# Shaping a nanobody against a methyltransferase DNA-binding domain

A tryptophan on one of the target's helices lies against three tyrosines of the starting nanobody. The target is an Actinomycetota protein containing a methylated-DNA-[protein]-cysteine S-methyltransferase DNA-binding domain.

Target sequence: MTPAPPGFHPHPDPTDLTPFQQAVVGVVTTLRKGEVATYAEVADDAGHPGAGQAVANVLRRVPDLPWWRVVPAGGRLYRTHAPTQAPLLRAEGVELTEDTTGRLHVDVG

Starting binder: QLQLVESGGGLVQAGGSLRLSCTASGSFNSAGWFRQGPGKEREFVAYIYWILKETYYADSVKGRFTISRDNAKNTLYLQMNSLKSEDTAVYYCAAIFINSPIGMDVWGKGTRVTVSS

This is the structural model for those sequences.
């Protein structure tokens, strides 16, 4: 086990990913500019209904994924991610609305 | 403790150039530059993937700005050429640190860029 240099995280080899992680990567990489999916939808399309929380873990660990295109149920962005995620989504033409509590929402249909 | 420090901002005439730097105190994955102009919401500027080093730019800066990174120095750069008055803003870097808590993004305090005509 060799530690990675500071500021570097190697792209995981597909053979190092579990079947679940490979499936999630496969679904998420199909999302194009301006397209969004919920964590639950990604889990469903990956063949694992109900595994939405585990999808979030894949997005944090596997680099070079368009993570900002995956949103919570109902499109309500997490406050911890919204400052980064919202500008990225807006740059792709995704419309966001603010609710009365100040939380940003994406229309997920 | 996770920290990002921006530098390189200042006053520059339209048509000029500046290079911004963002030095991180630890390892991070993908990162990007964002900006907030007077009276405006924070907007996306440029993003660089970690390993593939693919870049993604807002339409308003494409062709004029270049994002790059030096992983050995934990540093993200933004080369800004052909600056316009509309580029006046506080520029922020943001990154997802490998060791950060689940779902936590980290932002610098920003560096001010003023483009005069």
């Amino acid at each position: 086990m060799t530690p990675a240099p500071p500021g570097f995280h190697p792209h995981p080899d597909p053979t190092d990913l579990t079947p679940f992680q490979q499936a999630v990567v496969g679904v998420v990489t199909t999302l194009r500019k301006g397209e969004v999916a919920t964590y639950a939808e990604v889990a469903d399309d990956a063949g694992h209904p109900g595994a939405g929380q585990a999808v979030a873990n894949v997005l944090r660990r596997v680099p070079d994924l368009p993570w900002w295109r995956v949103v919570p149920a109902g499109g309500r962005l997490y406050r911890t991610h919204a400052p980064t995620q919202a500008p990225l989504l807006r740059a792709e033409g995704v419309e966001l609305t603010e609710d009365t509590t100040g939380r940003l929402h994406v229309d997920v249909g | 403790q996770l920290q990002l420090v921006e530098s390189g901002g200042g006053l520059v005439q339209a048509g000029g150039s500046l290079r911004l730097s963002c030095t991180a105190s630890g390892s991070f994955n993908s990162a990007g530059w964002f900006r907030q102009g007077p009276g405006k919401e924070r907007e996306f500027v440029a993003y660089i993937y970690w390993i593939l080093k693919e870049t993604y730019y807002a339409d308003s800066v494409k062709g004029r700005f270049t994002i790059s990174r030096d992983n050995a120095k934990n540093t993200l750069y933004l080369q800004m050429n052909s600056l316009k008055s509309e580029d006046t803003a506080v520029y922020y870097c943001a990154a997802i640190f490998i060791n950060s808590p689940i779902g936590m993004d980290v932002w610098g305090k920003g560096t001010r860029v003023t483009v005069s005509s």

Every structure and outcome here comes from computation, not from an assay. Numbering is sequential along each chain and follows no antibody scheme. Each variant mutates the working design, the best binder so far, and only improvements are carried forward.

## Tryptophan 50 to asparagine, glycine 103 to asparagine

Problem: Binder Trp50 rests on target Phe8, His9 and Pro63, while Gly103 makes a backbone hydrogen bond with target Thr80. Do two asparagines strengthen the hold?

Solution: No, predicted binding gets weaker. No reliable pose emerges, and neither mutation can be blamed alone.

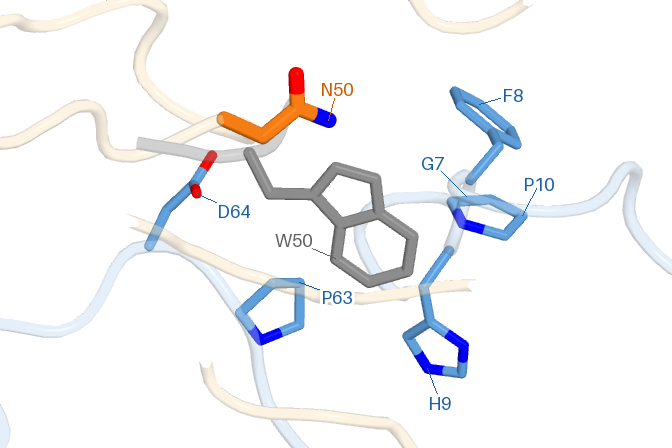
Tryptophan 50 (gray) to asparagine (orange), laid onto the earlier pose, with target Phe8, His9 and Pro63 in blue. In every panel, a dashed line is a polar contact in that particular model; only those that persist from model to model count as bonds in the text.

## Tryptophan 50 to threonine

Problem: If the binder carried threonine in place of the ring touching target Phe8, His9 and Pro63, would binding get stronger?

Solution: No, it is predicted to weaken. The pose is uncertain, but this working design may depend on the ring's broad surface.

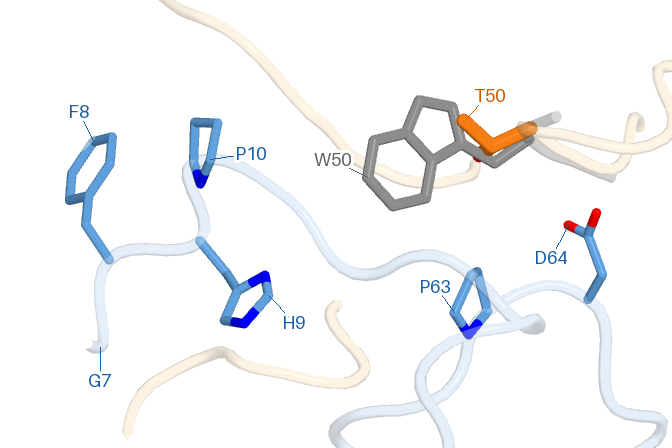
Tryptophan 50 to threonine, near target Phe8, Pro63 and Asp64.

## Glycine 103 to leucine

Problem: Binder Gly103 makes a backbone bond with target Thr80. Would a leucine variant be preferred?

Solution: No, the working design is predicted to bind better. Without a trustworthy pose, the cause remains open.

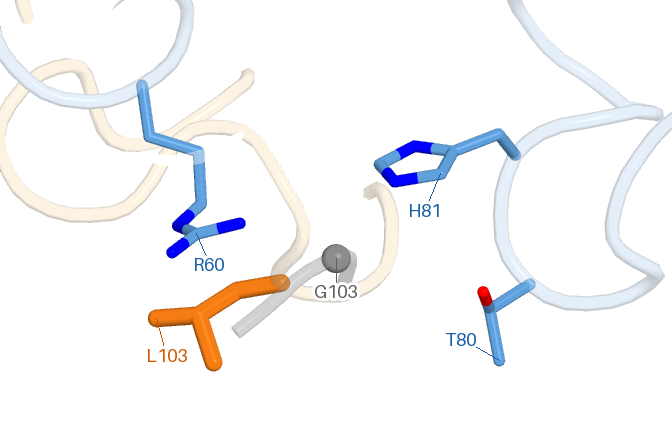
Glycine 103 to leucine on the earlier pose, with target Arg60, Thr80 and His81.

## Glycine 103 to aspartate

Problem: Does replacing the same glycine, beside target Thr80, with aspartate strengthen the hold?

Solution: Yes, predicted binding strengthens, and the mutation is kept. The binder shifts, with Asp103 only grazing target Thr80 and His81. Contacts form elsewhere with target Leu65, Thr84 and Leu88, while others with Pro63 and Arg60 lapse. The benefit may come from this repositioning.

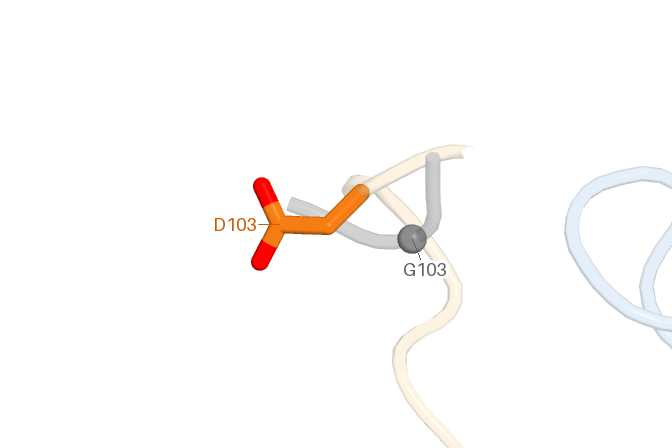
Glycine 103 to aspartate on the new pose, with no target residue close enough to draw.

## Tyrosine 47 to leucine, asparagine 99 to isoleucine, proline 101 to tyrosine

Problem: Binder Tyr47 hydrogen-bonds to target Trp67, Asn99 bonds to target Tyr39 and Arg60, and Pro101 touches target Tyr78. With these mutations, would binding get stronger?

Solution: No, it is expected to weaken. In a shifted pose, Leu47 touches only target Trp68, Ile99 has no stable partner, and Tyr101 brushes target Asn57 and Arg60. Losing two hydrogen-bonding side chains may contribute.

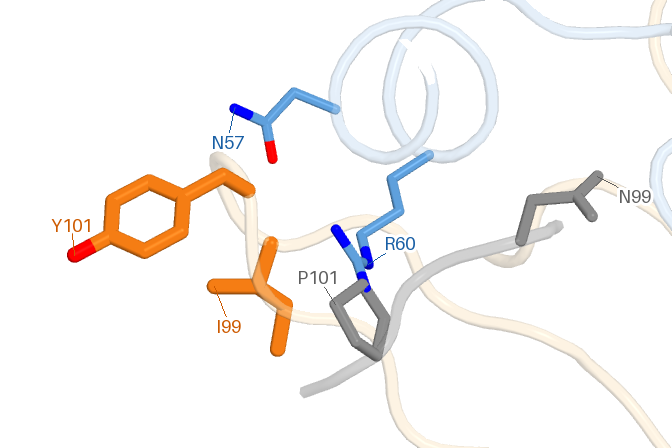
Asparagine 99 to isoleucine and proline 101 to tyrosine, with target Asn57 and Arg60.

## Phenylalanine 97 to arginine, asparagine 99 to alanine, serine 100 to aspartate

Problem: Binder Phe97 and Ser100 make backbone bonds with target His81, and Asn99 bonds to target Tyr39. Would this variant be preferred?

Solution: No, the working design is predicted to bind far better. The variant finds no dependable pose, so contacts cannot identify the costly mutation.

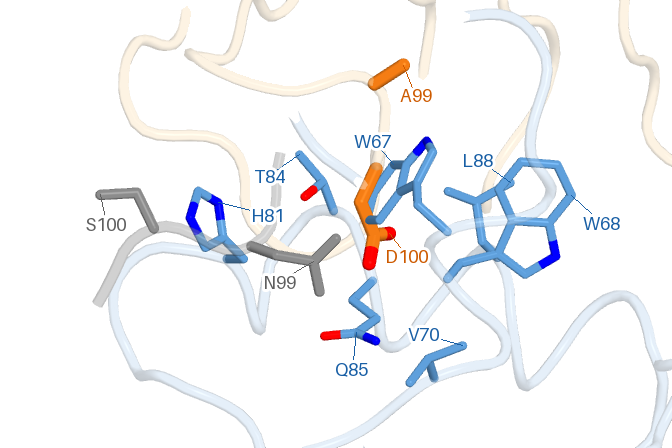
Asparagine 99 to alanine and serine 100 to aspartate on the earlier pose, with target Trp67, His81 and Thr84.

## Isoleucine 51 to tyrosine

Problem: Binder Ile51 lies against target Pro10 and Pro63. Does tyrosine strengthen the hold?

Solution: No, predicted binding stays roughly where it was, so isoleucine remains. Tyr51 hydrogen-bonds to the backbone of target His9 and makes a backbone bond with Asp64, perhaps just offsetting the lost nonpolar contacts.

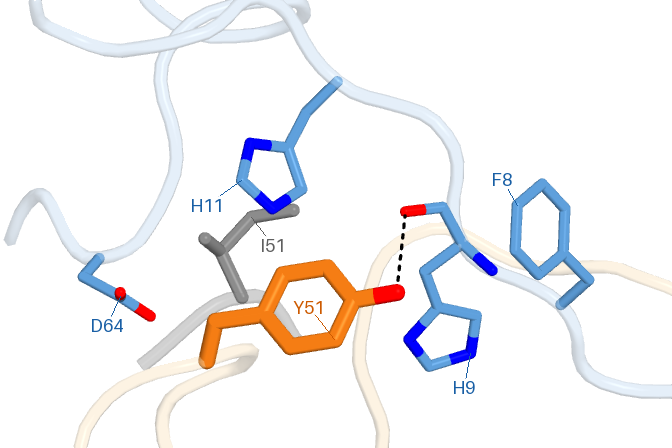
Isoleucine 51 to tyrosine, with target His9, His11 and Asp64.

## Tyrosine 49 to lysine, tyrosine 56 to arginine, methionine 104 to glutamine

Problem: Binder Tyr49 touches target Asp64 and Leu65, Tyr56 meets target Trp68, Leu88 and Glu92, and Met104 touches target Thr80. With these mutations, would binding get stronger?

Solution: No, it is predicted to weaken sharply, with no reliable pose. Flexible, charged side chains may be poor substitutes for rings on this largely nonpolar patch.

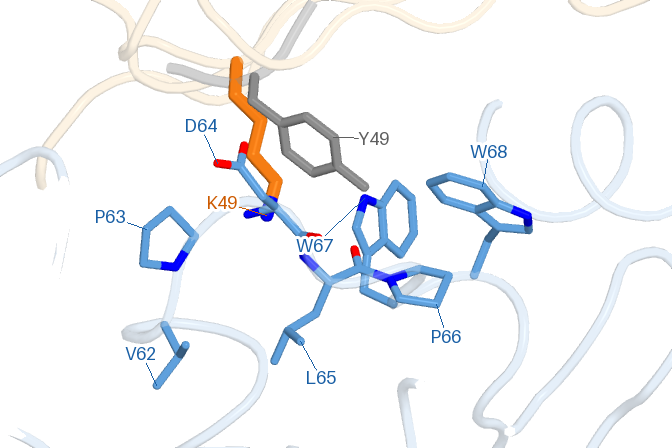
Tyrosine 49 to lysine on the earlier pose, with target Asp64, Leu65 and Trp68.

## Leucine 52 to serine

Problem: Binder Leu52 leans on target His11 and Asp64. Would a serine variant be preferred?

Solution: Yes, it is predicted to bind better and becomes the working design. Ser52 makes both backbone and side-chain hydrogen bonds with target Asp64. A small hydroxyl probably suits that carboxylate better than a hydrocarbon does.

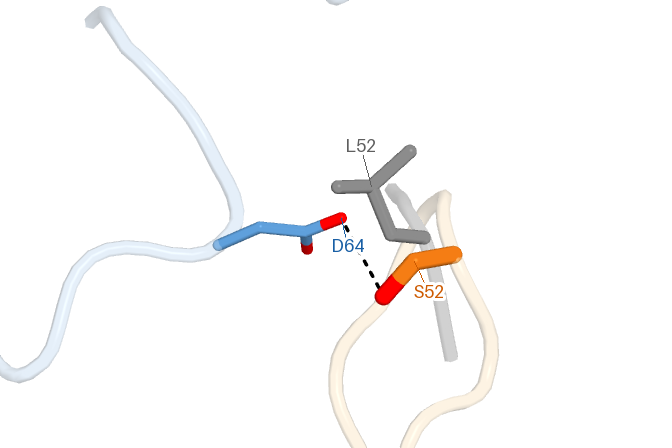
Leucine 52 to serine, beside target Asp64.

## Tyrosine 49 to lysine, isoleucine 98 to aspartate, isoleucine 102 to leucine

Problem: Binder Tyr49 covers target Asp64, Leu65 and Trp68, Ile98 meets target Leu59 and Trp67, and Ile102 grazes target Thr80. Do these mutations strengthen the hold?

Solution: No, predicted binding gets much weaker. Lys49 retains only target Asp64, Asp98 turns to target Arg60 and His81, and Leu102 has no lasting contact. Abandoning two hydrophobic patches is a plausible cause.

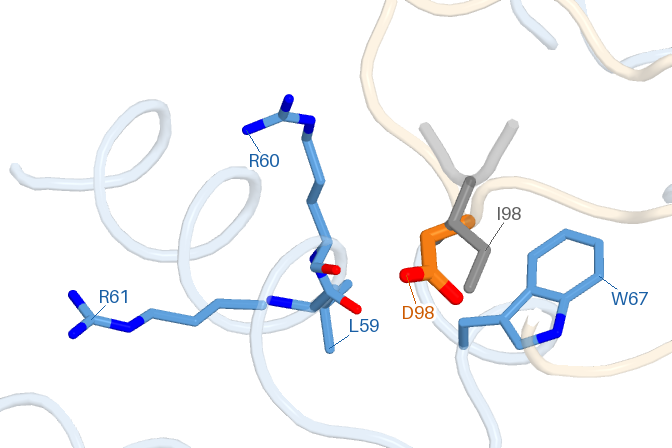
Isoleucine 98 to aspartate, with target Leu59, Arg60 and Trp67.

## Tryptophan 50 to threonine, isoleucine 98 to valine

Problem: Binder Trp50 now rests on target Phe8, and Ile98 on target Leu59 and Trp67. With both side chains smaller, would binding get stronger?

Solution: Yes, it is predicted to strengthen, and both mutations are kept. Thr50 preserves a backbone bond with target Asp64, which binder Ile51 now also lies against, and Val98 still touches target Trp67. Threonine alone hurt earlier, so either valine or the intervening mutations may make the difference.

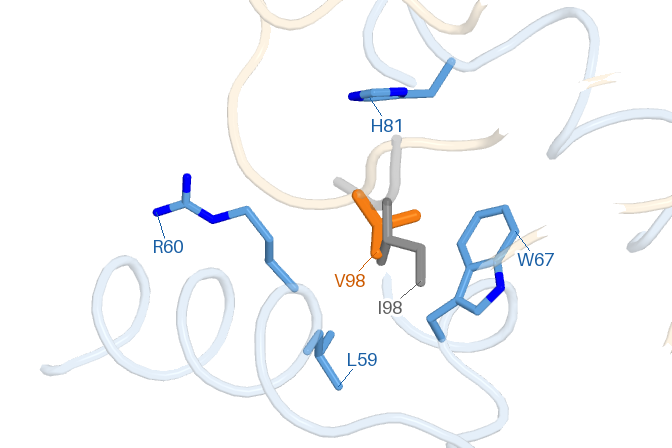
Isoleucine 98 to valine, with target Leu59 and Trp67.

## Aspartate 105 to serine

Problem: Binder Asp105 hydrogen-bonds to target His81 and Thr84. Would a serine variant be preferred?

Solution: No, the working design is predicted to bind better. Ser105 holds only target Thr84, and binder Phe97 loses its backbone bond with target His81. The branched carboxylate seems better able to span both partners.

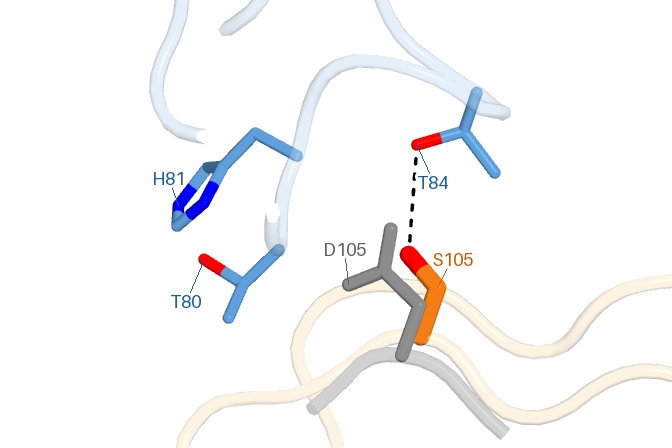
Aspartate 105 to serine, with target His81 and Thr84.

## Phenylalanine 28 to tyrosine, lysine 53 to glycine

Problem: Neither binder residue touches the target consistently. Do these mutations strengthen the hold?

Solution: No, predicted binding is about level, and neither is kept. Tyr28 reaches target Gly7 and His9, while Gly53 stays unengaged. Binder Tyr49 loses target Leu65, possibly cancelling any gain.

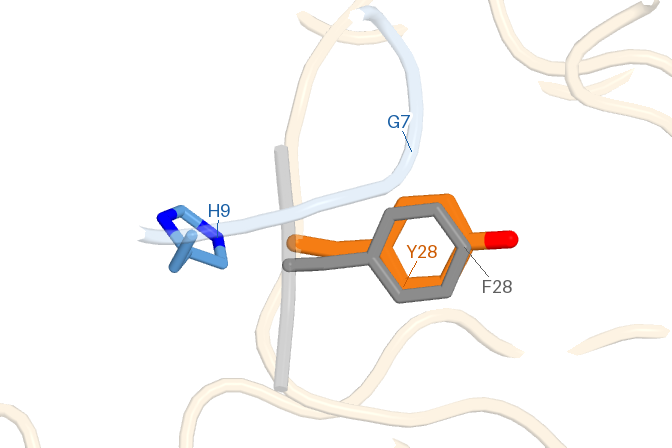
Phenylalanine 28 to tyrosine, with target Gly7 and His9.

## Asparagine 99 to glutamate

Problem: Binder Asn99 now only skims target Ala56, Arg60, Tyr78 and His81. If it became glutamate, would binding get stronger?

Solution: No, it is expected to weaken greatly. Glu99 merely brushes target His9, and its neighbours lose contacts with target Trp67 and His81. The mutation appears to dislodge the binder's loop.

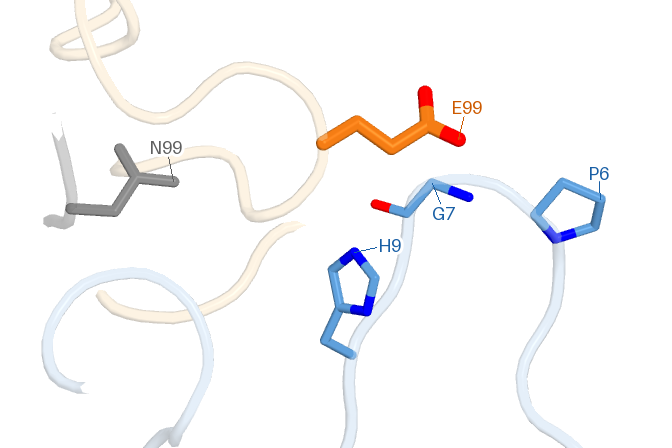
Asparagine 99 to glutamate, with target Pro6, Gly7 and His9.

## Serine 100 to tyrosine

Problem: Binder Ser100 makes a backbone bond with target His81. Would a tyrosine variant be preferred?

Solution: No, the prediction favors the working design. Tyr100 gives up that bond and settles against target Gln53 and Ala56, perhaps because its ring cannot fit where serine sits.

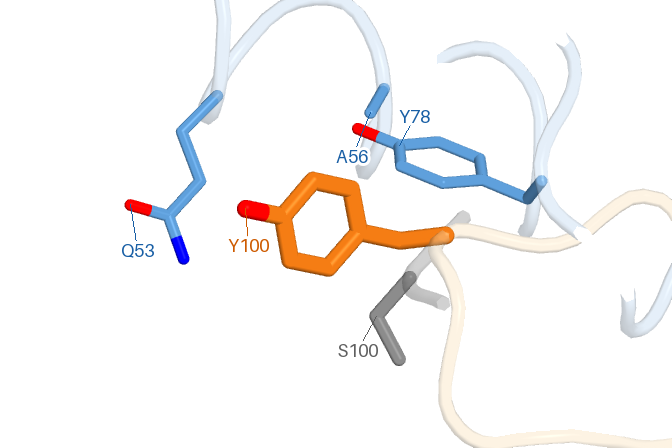
Serine 100 to tyrosine, with target Gln53, Ala56 and Tyr78.

## Asparagine 99 to aspartate

Problem: Binder Asn99 sits loosely by target Ala56 and Arg60. Does the similarly sized aspartate strengthen the hold?

Solution: No, predicted binding gets far weaker. Asp99 grazes target Gly7, Phe8 and His9, and neighbouring contacts with target Trp67 and His81 again disappear. With size unchanged, negative charge or the missing amide donor is the likely cause.

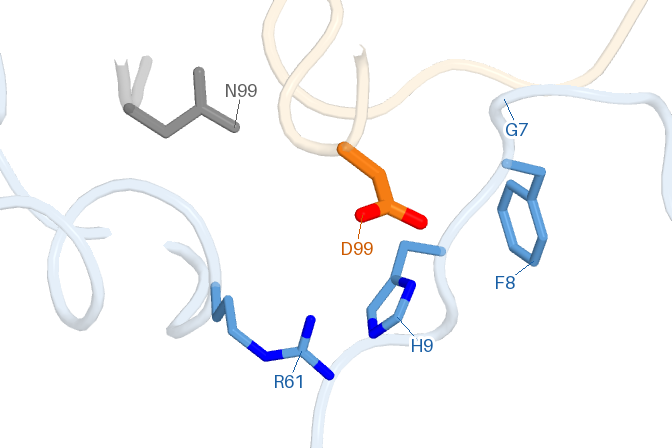
Asparagine 99 to aspartate, with target Gly7, Phe8 and His9.

## Isoleucine 51 to tyrosine, serine 100 to aspartate, aspartate 103 to leucine

Problem: Binder Ile51 touches target Pro63 and Asp64, Ser100 bonds with target His81, and Asp103 skims target Arg60, Thr80 and His81. With these mutations, would binding get stronger?

Solution: Yes, it is predicted to strengthen, and all three are kept. Tyr51 adds contact with target Pro10 and bonds to the backbone of His9 and His11. Asp100 meets the oppositely charged target Arg60, and Leu103 meets target Pro6, though binder Ser52 loses its side-chain bond. Each new residue appeared earlier without success, suggesting that its value depends on its surroundings.

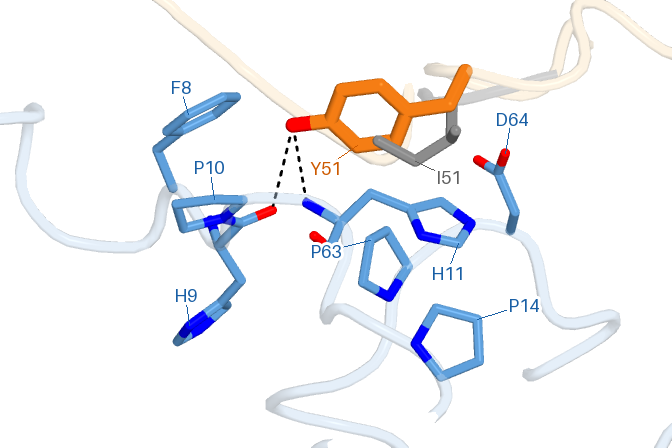
Isoleucine 51 to tyrosine, with target His9, Pro10, His11, Pro63 and Asp64.

## Phenylalanine 28 to serine, asparagine 99 to arginine

Problem: Binder Phe28 grazes target Phe8, while Asn99 bonds to target Tyr39 and the Ala56 backbone. Would this variant be preferred?

Solution: No, the working design is predicted to bind far better. Ser28 has no stable partner, and nearby binder residues lose contacts with target Pro5, Phe8 and His9. Arg99 keeps target Tyr39 but trades Ala56 and Arg60 for Tyr78. Either disturbance could be responsible.

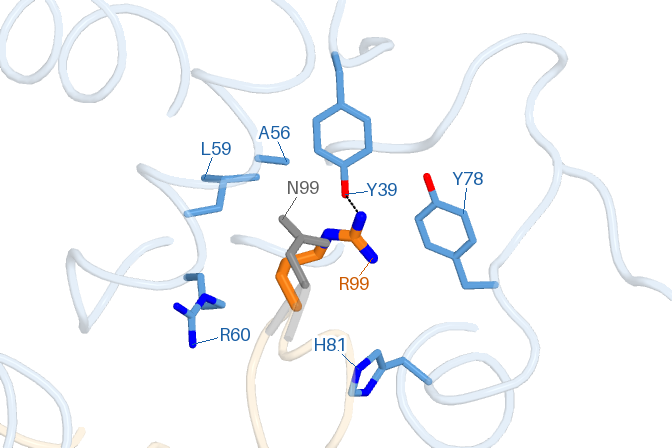
Asparagine 99 to arginine, with target Tyr39, Ala56 and Tyr78.

## Aspartate 105 to glutamate

Problem: Binder Asp105 bridges target His81 and Thr84. Does a longer acid strengthen the hold?

Solution: No, predicted binding falls steeply. Glu105 engages target Pro83 and Thr84 but loses His81, and binder Asn29 loses target His9 and Pro63. Since charge is conserved, reach probably matters.

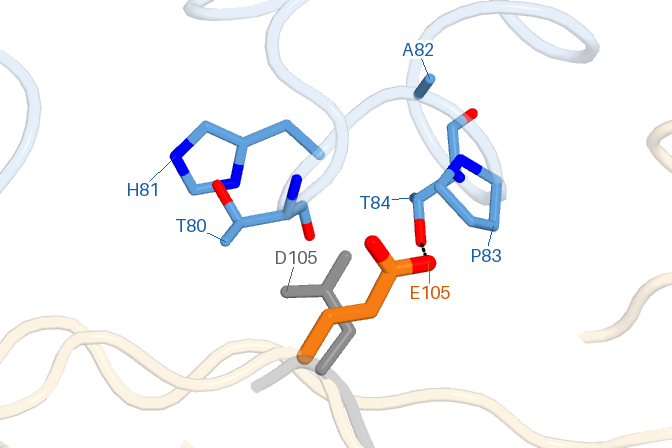
Aspartate 105 to glutamate, with target His81, Pro83 and Thr84.

## What this target wants

The best design, predicted to bind far better than the start, carries Thr50, Tyr51, Ser52, Val98, Asp100 and Leu103.

Final binder: QLQLVESGGGLVQAGGSLRLSCTASGSFNSAGWFRQGPGKEREFVAYIYTYSKETYYADSVKGRFTISRDNAKNTLYLQMNSLKSEDTAVYYCAAIFVNDPILMDVWGKGTRVTVSS

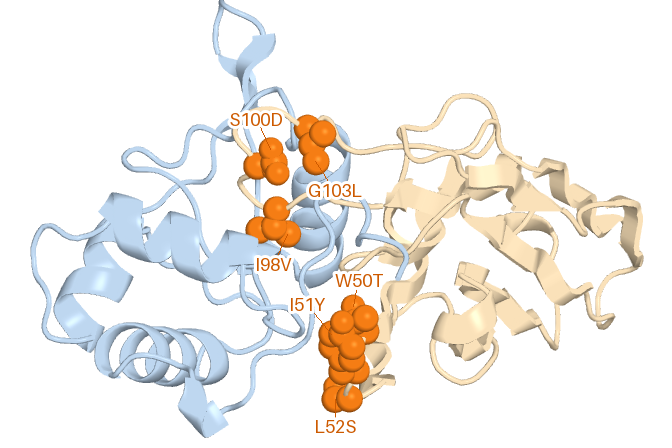
The final complex, with the target pale blue, the binder pale orange and mutated side chains as orange spheres.

The predictions favor aromatic cover for target Trp68, supplied by binder Tyr47, Tyr49 and Tyr56, although these are only replaced alongside other mutations. Binder Phe34, Phe44 and Trp107 line the target helix spanning Pro83 to Ala91, and binder Glu41 pairs with target Arg90, but all four remain untested.

Around target Asp64, the predictions favor backbone bonds from binder positions 50 to 52 and a small polar residue at 52. In combination, they also favor binder Tyr51 reaching the target's N-terminal loop and a nonpolar residue at 98 against target Trp67.

Most clearly, they favor keeping binder Asn99, a neutral amide, and Asp105, a short acid spanning target His81 and Thr84. They disfavor acids at 99, a bulky ring at 100, a longer or shorter side chain at 105, and combinations that put charges on the hydrophobic contacts.